# Mutating a nanobody against a DUF306 domain

The target was a DUF306 domain-containing protein from Intrasporangiaceae, and the sequence used may represent just one domain of it.

Target sequence: MGDELSGTAWTVVELSGEPTQEPRPQVRFGEDGRVSGTTGVNRLIGTYAVDADGLLDLKGATTLMAGPEAAMRQESALLRAIGAPVPFTLSADRLELAAPDGSVGVVLVPAAGDPVLV

The site considered here consisted mainly of beta strands, together with neighbouring loops and part of a helix. The binder was a 125-residue nanobody, a single antibody domain with three variable loops called CDR1, CDR2 and CDR3.

Starting nanobody: EVQLLESGGGLVQPGGSLRLSCAASGRTSSTNAMGWFRQAPGKGREFVATIFWSLGLTYYGDSVKGRFTISRDNSKNTAYLQMNSLRAEDTAVYYCAATTKRLFIGDDAEDYDYWGQGTQVTVSS

Here is the predicted structure of the unmutated complex.
């Protein structure tokens, strides 16, 4: 059930109900359970899976670069949102990750072009 | 609880090679990644390399990229650091480290939960 994410690439356009700002976070789900991307400040590499309960489970490491205060807040919000396995809803043009309270926590749209990730 | 034991350090001439090993024991199934840090005399601890326990993805510090290779042997719960083209500035105590965190900053020593005792690498003519 989770293989629908494989081979897809996304740009984060909303975090906790607020539009993201440039540089926007991006996430690519590889075909072998690998995930890569950017928080907008730092590179992210790791693994993903959809667990038996249907939750998206991301594990990974980031680099440690400092950026502008607004970009660091955006990074922190993203890492908090994916810090635990999370329910998700996938359609052809939209990926939504649920917040702990059941509302939409992250909205992603297909990445424009082929961004350089990794 | 995870215990880490390093081996393979020693004295080597510039341009030479060494292979470090780090054997993990205890409750190793909770480990998400293992890595190496080093500390030269009078300096802070520097990130060297990390390997994810799952899938074997790797991440290197800029100063060693292209010269060092981290790998693992799942059957032995052991990580390896192959160090080639060694230079005097690679002289340091090398520490193996492991993390149980799901998300971590790969080059930040504070994100690693378990540490070995260190092994000395000396690159000298």
């Amino acid at each position: 059930m989770g293989d629908e994410l494989s081979g897809t690439a996304w740009t984060v356009v909303e975090l906790s109900g607020e539009p993201t700002q440039e540089p926007r976070p991006q996430v690519r789900f590889g075909e072998d359970g690998r995930v890569s991307g950017t928080t907008g400040v730092n590179r992210l590499i790791g693994t993903y899976a959809v667990d038996a309960d249907g939750l998206l489970d991301l594990k990974g490491a980031t680099t440690l670069m400092a950026g502008p205060e607004a970009a660091m807040r955006q990074e922190s919000a993203l890492l908090r949102a994916i810090g635990a396995p999370v329910p998700f809803t996938l359609s052809a043009d939209r990926l939504e990750l649920a917040a702990p309270d059941g509302s939409v926590g992250v909205v992603l749209v297909p990445a424009a072009g082929d961004p350089v990730l990794v | 609880e995870v215990q880490l034991l390093e081996s393979g350090g020693g004295l080597v001439q510039p341009g030479g090679s060494l292979r470090l090993s780090c054997a993990a024991s205890g409750r190793t199934s909770s480990t998400n990644a293992m890595g190496w840090f080093r500390q030269a005399p009078g300096k802070g601890r520097e990130f060297v390399a990390t390997i994810f326990w799952s899938l074997g993805l790797t991440y290197y510090g800029d100063s060693v990229k292209g010269r060092f290779t981290i790998s693992r042997d799942n059957s032995k719960n052991t990580a390896y650091l192959q160090m080639n083209s060694l230079r005097a500035e690679d002289t340091a105590v090398y520490y193996c480290a492991a993390t149980t965190k799901r998300l971590f900053i790969g080059d930040d020593a504070e994100d690693y939960d378990y540490w070995g005792q260190g092994t000395q690498v000396t690159v000298s003519s």

Residues are numbered sequentially along each chain, not by an antibody scheme. All structures and changes in binding were predicted computationally, and none was confirmed by measurement.

In each round, a script mutated the best design so far, and mutations were carried forward only if the prediction improved. The starting nanobody could not be placed on the target with confidence, so it offered no trustworthy contacts to reason from.

## Round 1: R102->F + L103->Y

With R102->F + L103->Y, the predicted affinity of the binder for the target fell. In CDR3, a positively charged arginine and an aliphatic leucine both became aromatic. Neither design had a reliable position on the target, so contacts could not explain the loss, and the pair was dropped.

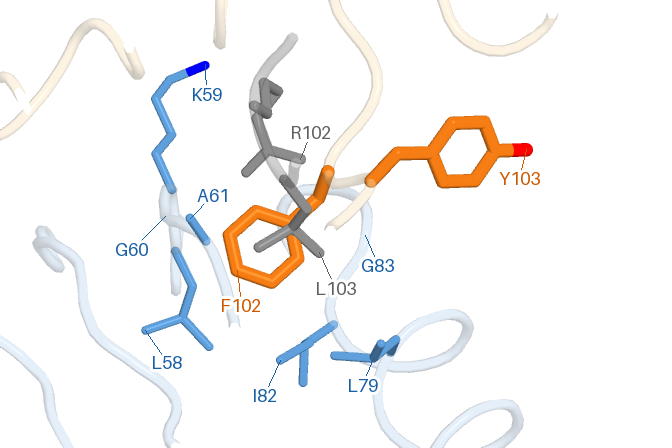
Binder mutations R102->F + L103->Y, with old side chains in gray, new ones in orange and target residues, including L58, K59, L79 and I82, in blue. Dashes in these pictures mark polar contacts in a single prediction; a bond that most other predictions lack is treated as absent in the text.

## Round 2: L57->F + L103->I

As for L57->F + L103->I, the binder ended up binding worse in the prediction. One mutation put an aromatic ring into CDR2, while the other moved a CDR3 side chain's branch point closer to the backbone. The binding geometry remained uncertain, and neither mutation could be singled out from this pair.

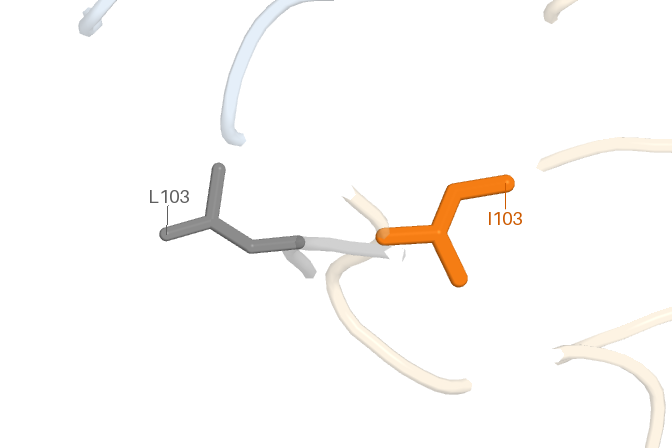
Binder mutation L103->I, with the old binder overlaid on the new pose and no target residue near enough to draw.

## Round 3: L57->G + I105->L

The L57->G + I105->L variant showed reduced predicted binding to the target. Glycine removed a CDR2 side chain, which generally loosens a loop, and leucine reshaped a hydrophobic residue in CDR3. Without a dependable model of the complex, the cause stayed open.

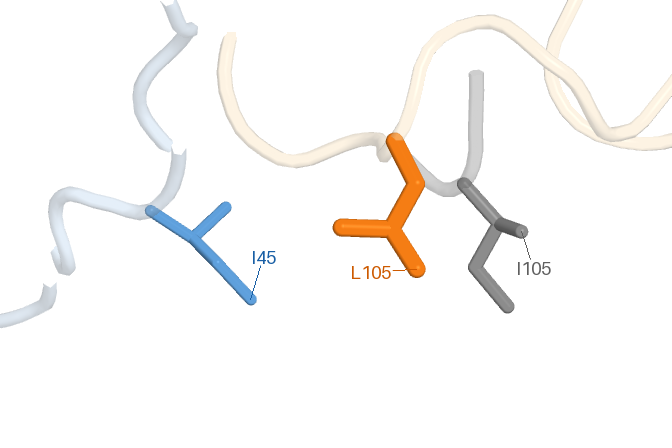
Binder mutation I105->L near target I45, with the old binder overlaid on the new pose.

## Round 4: I105->R

Compared with the best design so far, still the starting nanobody, the binder carrying I105->R showed a loss of computed affinity. A branched hydrophobic side chain in CDR3 became long, flexible and positively charged. What either residue touched could not be established.

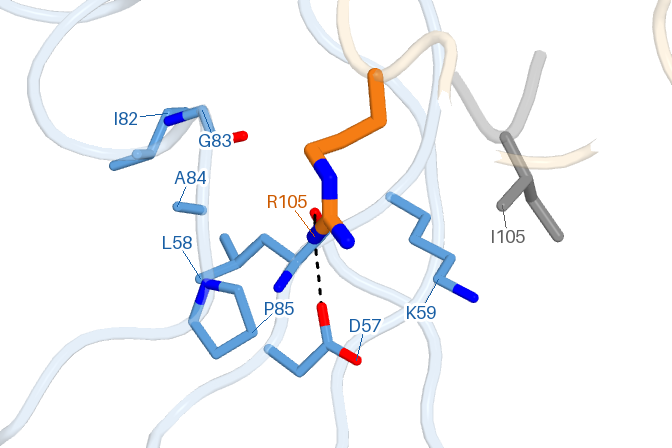
Binder mutation I105->R near target D57, K59, I82 and P85, with the old binder superimposed on the new pose.

## Round 5: L103->I

In the L103->I variant, predicted recognition of the target was poorer than in the starting design. This isolated one mutation from round 2. Because leucine and isoleucine are isomers, the result may have reflected side-chain shape, although there were no reliable contacts to support that reading.

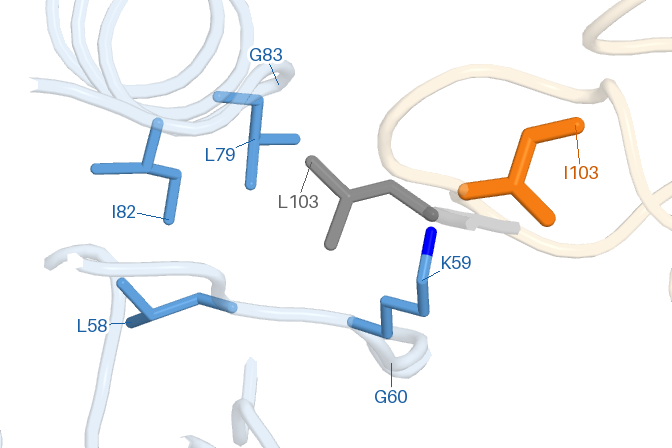
Binder mutation L103->I with target L58, K59, G60, L79, I82 and G83.

## Round 6: Y59->S + I105->N

With Y59->S + I105->N, the modelled affinity fell. A CDR2 tyrosine lost its ring, and a CDR3 isoleucine became a polar amide. Both mutations reduced nonpolar surface, but the placement was too doubtful to say whether that surface had met the target.

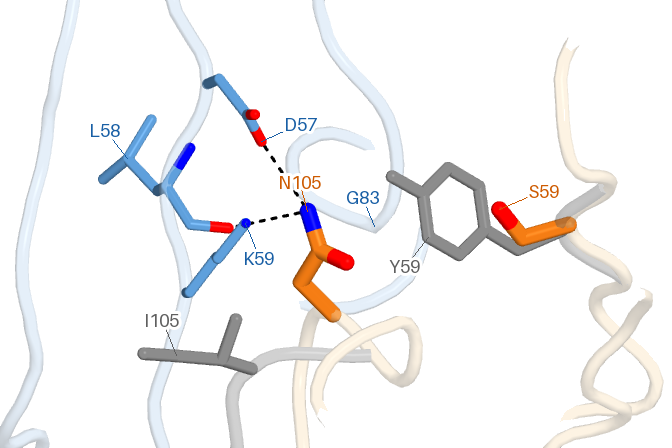
Binder mutations Y59->S + I105->N with target D57, L58, K59 and G83, the old binder overlaid on the new pose.

## Round 7: R102->Q + L103->G

After R102->Q + L103->G, the binder was predicted to bind worse. CDR3 gave up a positive charge at one position and an entire side chain at the next. No convincing arrangement of the complex emerged, and the two effects could not be separated.

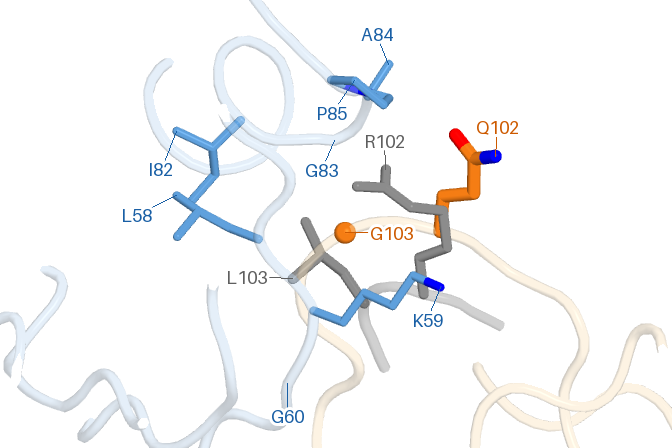
Binder mutations R102->Q + L103->G with target L58 to G60 and I82 to P85.

## Round 8: L57->N + F104->N

The L57->N + F104->N variant showed reduced computed binding. Hydrophobic residues in CDR2 and CDR3 both became asparagine, whose amide generally needs hydrogen-bond partners when buried. The unsettled structure could not show whether that mattered here.

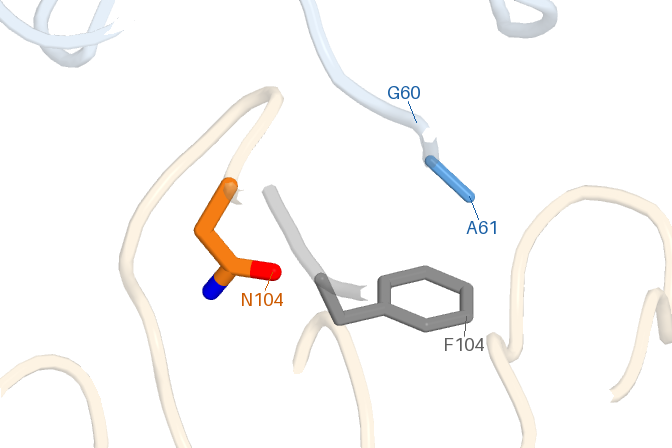
Binder mutation F104->N beside target G60 and A61.

## Round 9: F52->Y

Relative to the starting design, the binder carrying F52->Y showed a predicted loss of affinity. The mutation added only a hydroxyl group to a CDR2 ring. With the ring's surroundings uncertain, the loss had no structural explanation, and phenylalanine was retained.

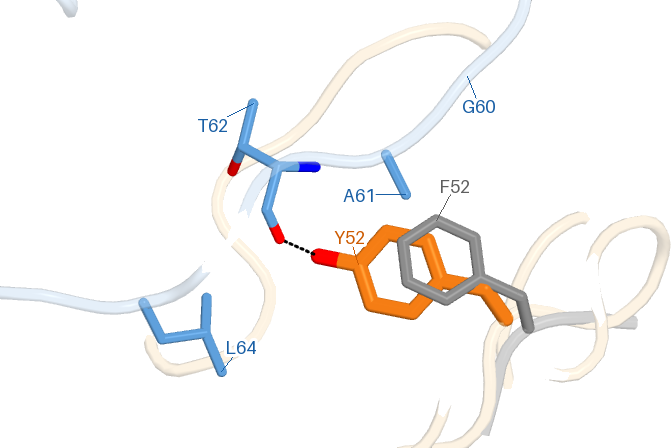
Binder mutation F52->Y with target G60, A61, T62 and L64, the old binder superimposed on the new pose.

## Round 10: F52->W + Y59->F

In the F52->W + Y59->F variant, modelled recognition of the target was poorer than in the best design so far. Both CDR2 positions stayed aromatic, one growing larger and the other losing its hydroxyl. The nanobody's orientation was again unresolved, and the pair was discarded.

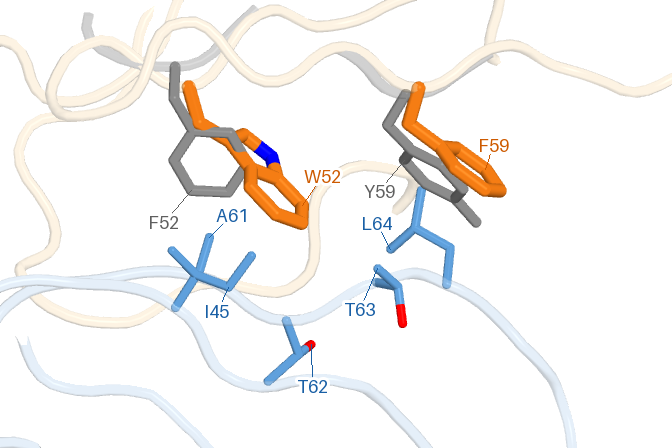
Binder mutations F52->W + Y59->F with target I45 and A61 to L64, the old binder overlaid on the new pose.

## Round 11: R102->I

With R102->I, the expected affinity fell. This single mutation exchanged a charged, hydrogen-bonding CDR3 side chain for a shorter hydrocarbon. It suggested that arginine offered something useful, though neither structure was firm enough to show what.

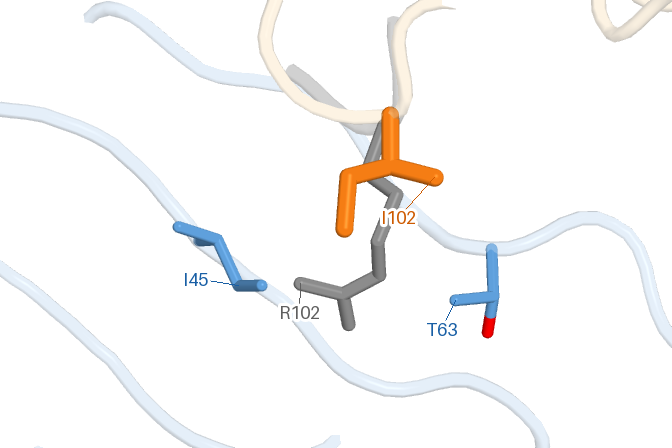
Binder mutation R102->I with target I45 and T63, the old binder superimposed on the new pose.

## Round 12: L103->F + G106->R

As for L103->F + G106->R, the binder ended up with better predicted binding, and this became the best design so far. The nanobody could now be placed with confidence. Binder F103 nestled against target L44, L58, K59 and G60 from the strands and L79 and I82 from the helix. Binder R106 formed a backbone-to-backbone hydrogen bond with target T62.

A pocket rich in leucine and isoleucine plausibly suited a large nonpolar ring. The original leucine, or the isoleucine and glycine tried earlier, might have filled it less well, while tyrosine would have brought in a polar hydroxyl. Still, neither mutation was tested alone, so the credit belonged to the pair. The bond at binder position 106 used main-chain atoms and did not itself explain a preference for arginine.

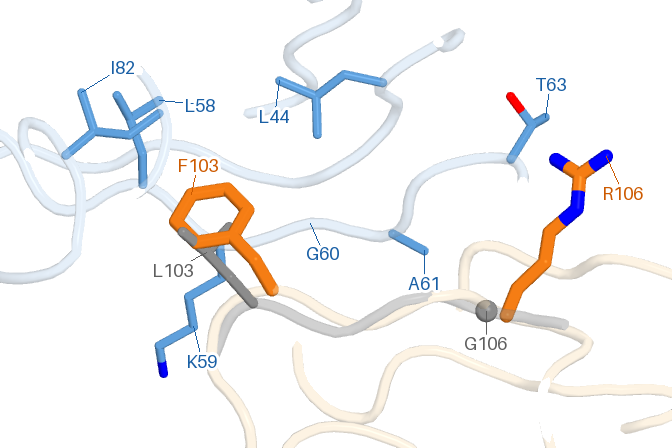
Binder mutations L103->F + G106->R with target L44, L58 to A61, T63 and I82.

## Round 13: Y59->V

The Y59->V variant showed improved predicted binding and was carried forward. Binder Y59 had rested against target I45, whereas the smaller valine only grazed it. Meanwhile, binder L57 gained contact with target I45, and binder L55 lost contact with target R34.

Removing the ring may have let CDR2 settle differently, with leucine taking over the hydrophobic contact. Small size alone was not clearly enough, since serine here had fared worse in round 6, albeit with a second mutation and a different CDR3.

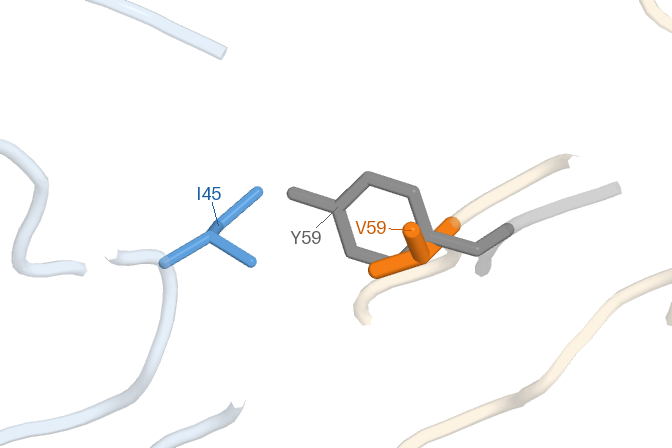
Binder mutation Y59->V beside target I45.

## Round 14: R102->N + F104->K

Compared with the best design so far, the binder carrying R102->N + F104->K showed a large loss of predicted affinity. It could no longer be positioned reliably, and both mutations were rejected.

Binder R102 had formed a salt bridge with target D57 and hydrogen bonds to the backbone of target L58 and G83. It had also lain against target A84, P85 and K59, despite the lysine's like charge, and paired its backbone with target G60. Binder F104 had covered target G60 and A61 while making backbone hydrogen bonds with target G60 and T62.

Asparagine lacked arginine's reach and charge, and lysine put a charge where a nonpolar ring had been. Together they probably disrupted the pairing of CDR3 with the target strand, although their shares of the loss were unknown.

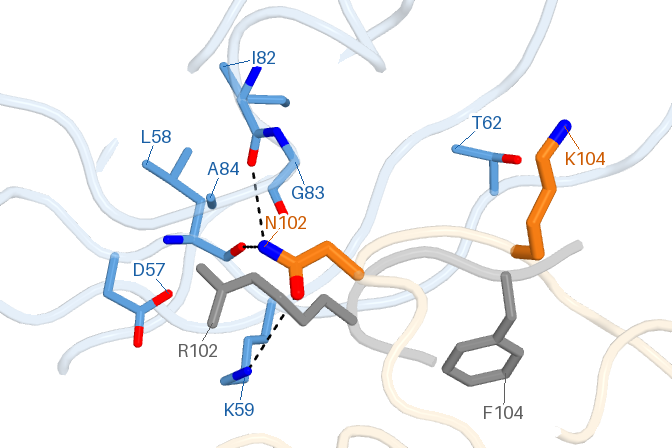
Binder mutations R102->N + F104->K with target D57 to K59, T62 and I82 to A84.

## Round 15: I105->R + D107->S

In the I105->R + D107->S variant, predicted recognition improved over the round 13 design, and both mutations were kept. Binder R105 leaned on target L64 as isoleucine had, presumably through the hydrocarbon part of its side chain. Binder D107 had also contacted that leucine, but serine hardly reached it. Nearby, binder R106 gained contact with target A61.

These modest shifts did not clearly explain the gain. I105->R alone had been unfavorable in round 4, so the difference could have come from D107->S, from the mutations adopted in between, or from both. A result in one background need not transfer to another.

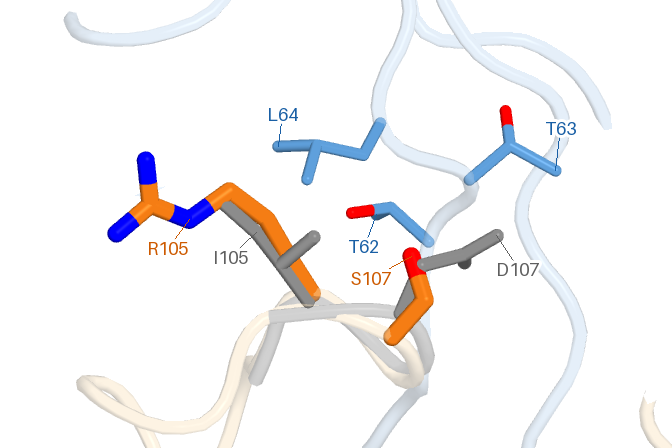
Binder mutations I105->R + D107->S with target T62, T63 and L64.

## Round 16: L55->Y + L57->M

With L55->Y + L57->M, the computed affinity fell. Binder Y55 kept leucine's contacts with target G33 and T47 and added target D32. Binder M57 kept target I45 and G46 and added target R34 and T47. Elsewhere, target K59 gained a hydrogen bond from binder N32 and contact with binder F52.

The added contacts did not account for the decline. Tyrosine's bulk or the cost of ordering a flexible methionine might have outweighed them. Both leucines were retained.

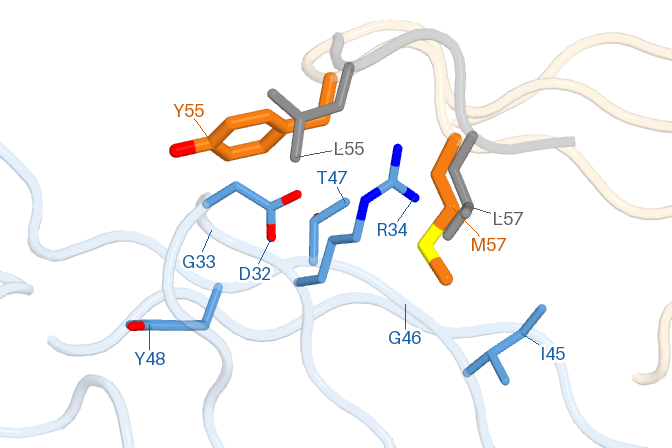
Binder mutations L55->Y + L57->M with target D32 to R34 and I45 to Y48.

## Round 17: L55->I

After L55->I, the binder was predicted to bind better than the round 15 design, and the mutation was kept. Leucine had touched target G33 and T47, while isoleucine touched target R34 and T47. With size and hydrophobicity essentially unchanged, the different branching probably fitted this strand surface better.

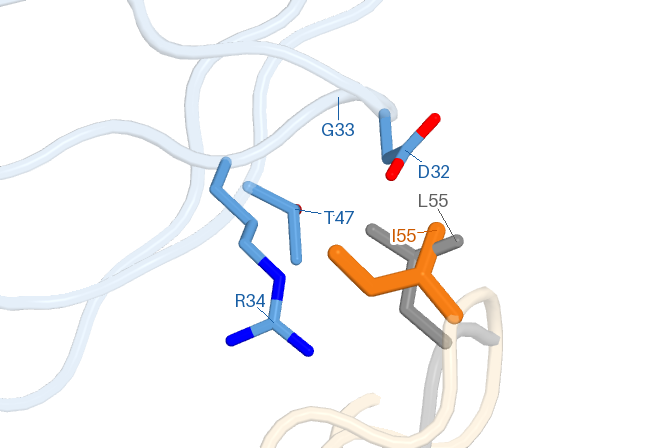
Binder mutation L55->I with target D32, G33, R34 and T47.

## The resulting design and what the predictions favored

The best design overall came from round 17 and carried L55->I + Y59->V + L103->F + I105->R + G106->R + D107->S. Its predicted binding was far better than that of the starting nanobody, and its interface was modelled with confidence.

Final nanobody: EVQLLESGGGLVQPGGSLRLSCAASGRTSSTNAMGWFRQAPGKGREFVATIFWSIGLTVYGDSVKGRFTISRDNSKNTAYLQMNSLRAEDTAVYYCAATTKRFFRRSDAEDYDYWGQGTQVTVSS

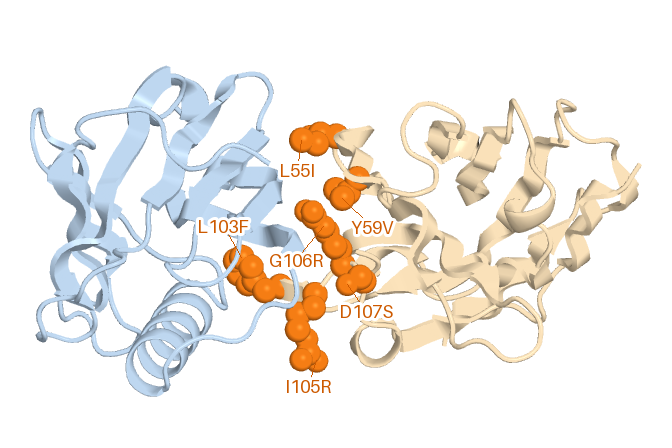
The whole final complex, with the target in pale blue, the binder in pale orange and side chains that differ from the start as orange spheres.

The predictions favored a CDR3 running along the target strand, with the backbones of binder residues 102, 104 and 106 hydrogen-bonded to target G60 or T62. The favored side chains were arginine at 102 to reach target D57, phenylalanine at 103 for the hydrophobic pocket between strands and helix, and phenylalanine at 104 over target G60 and A61. Binder R105 and D108 contacted target L64. The evidence for binder R105, R106 and S107 came only from paired mutations, and R106 sat near the like charge of target R43.

In CDR2, the predictions favored nonpolar side chains: phenylalanine at 52 over target G46, T47, G60 and A61, isoleucine at 55 against target R34 and T47, leucine at 57 on target I45 and G46, and a compact valine at 59. From CDR1, binder N32 added contact with target K59.

The predictions argued against replacing binder R102, shrinking position 103, making 104 polar or charged, and enlarging 52 or 55, although several of these were tested only in pairs or before the binder had a reliable placement. Well-matched shape and chemistry appeared to matter more than simply touching more of the target.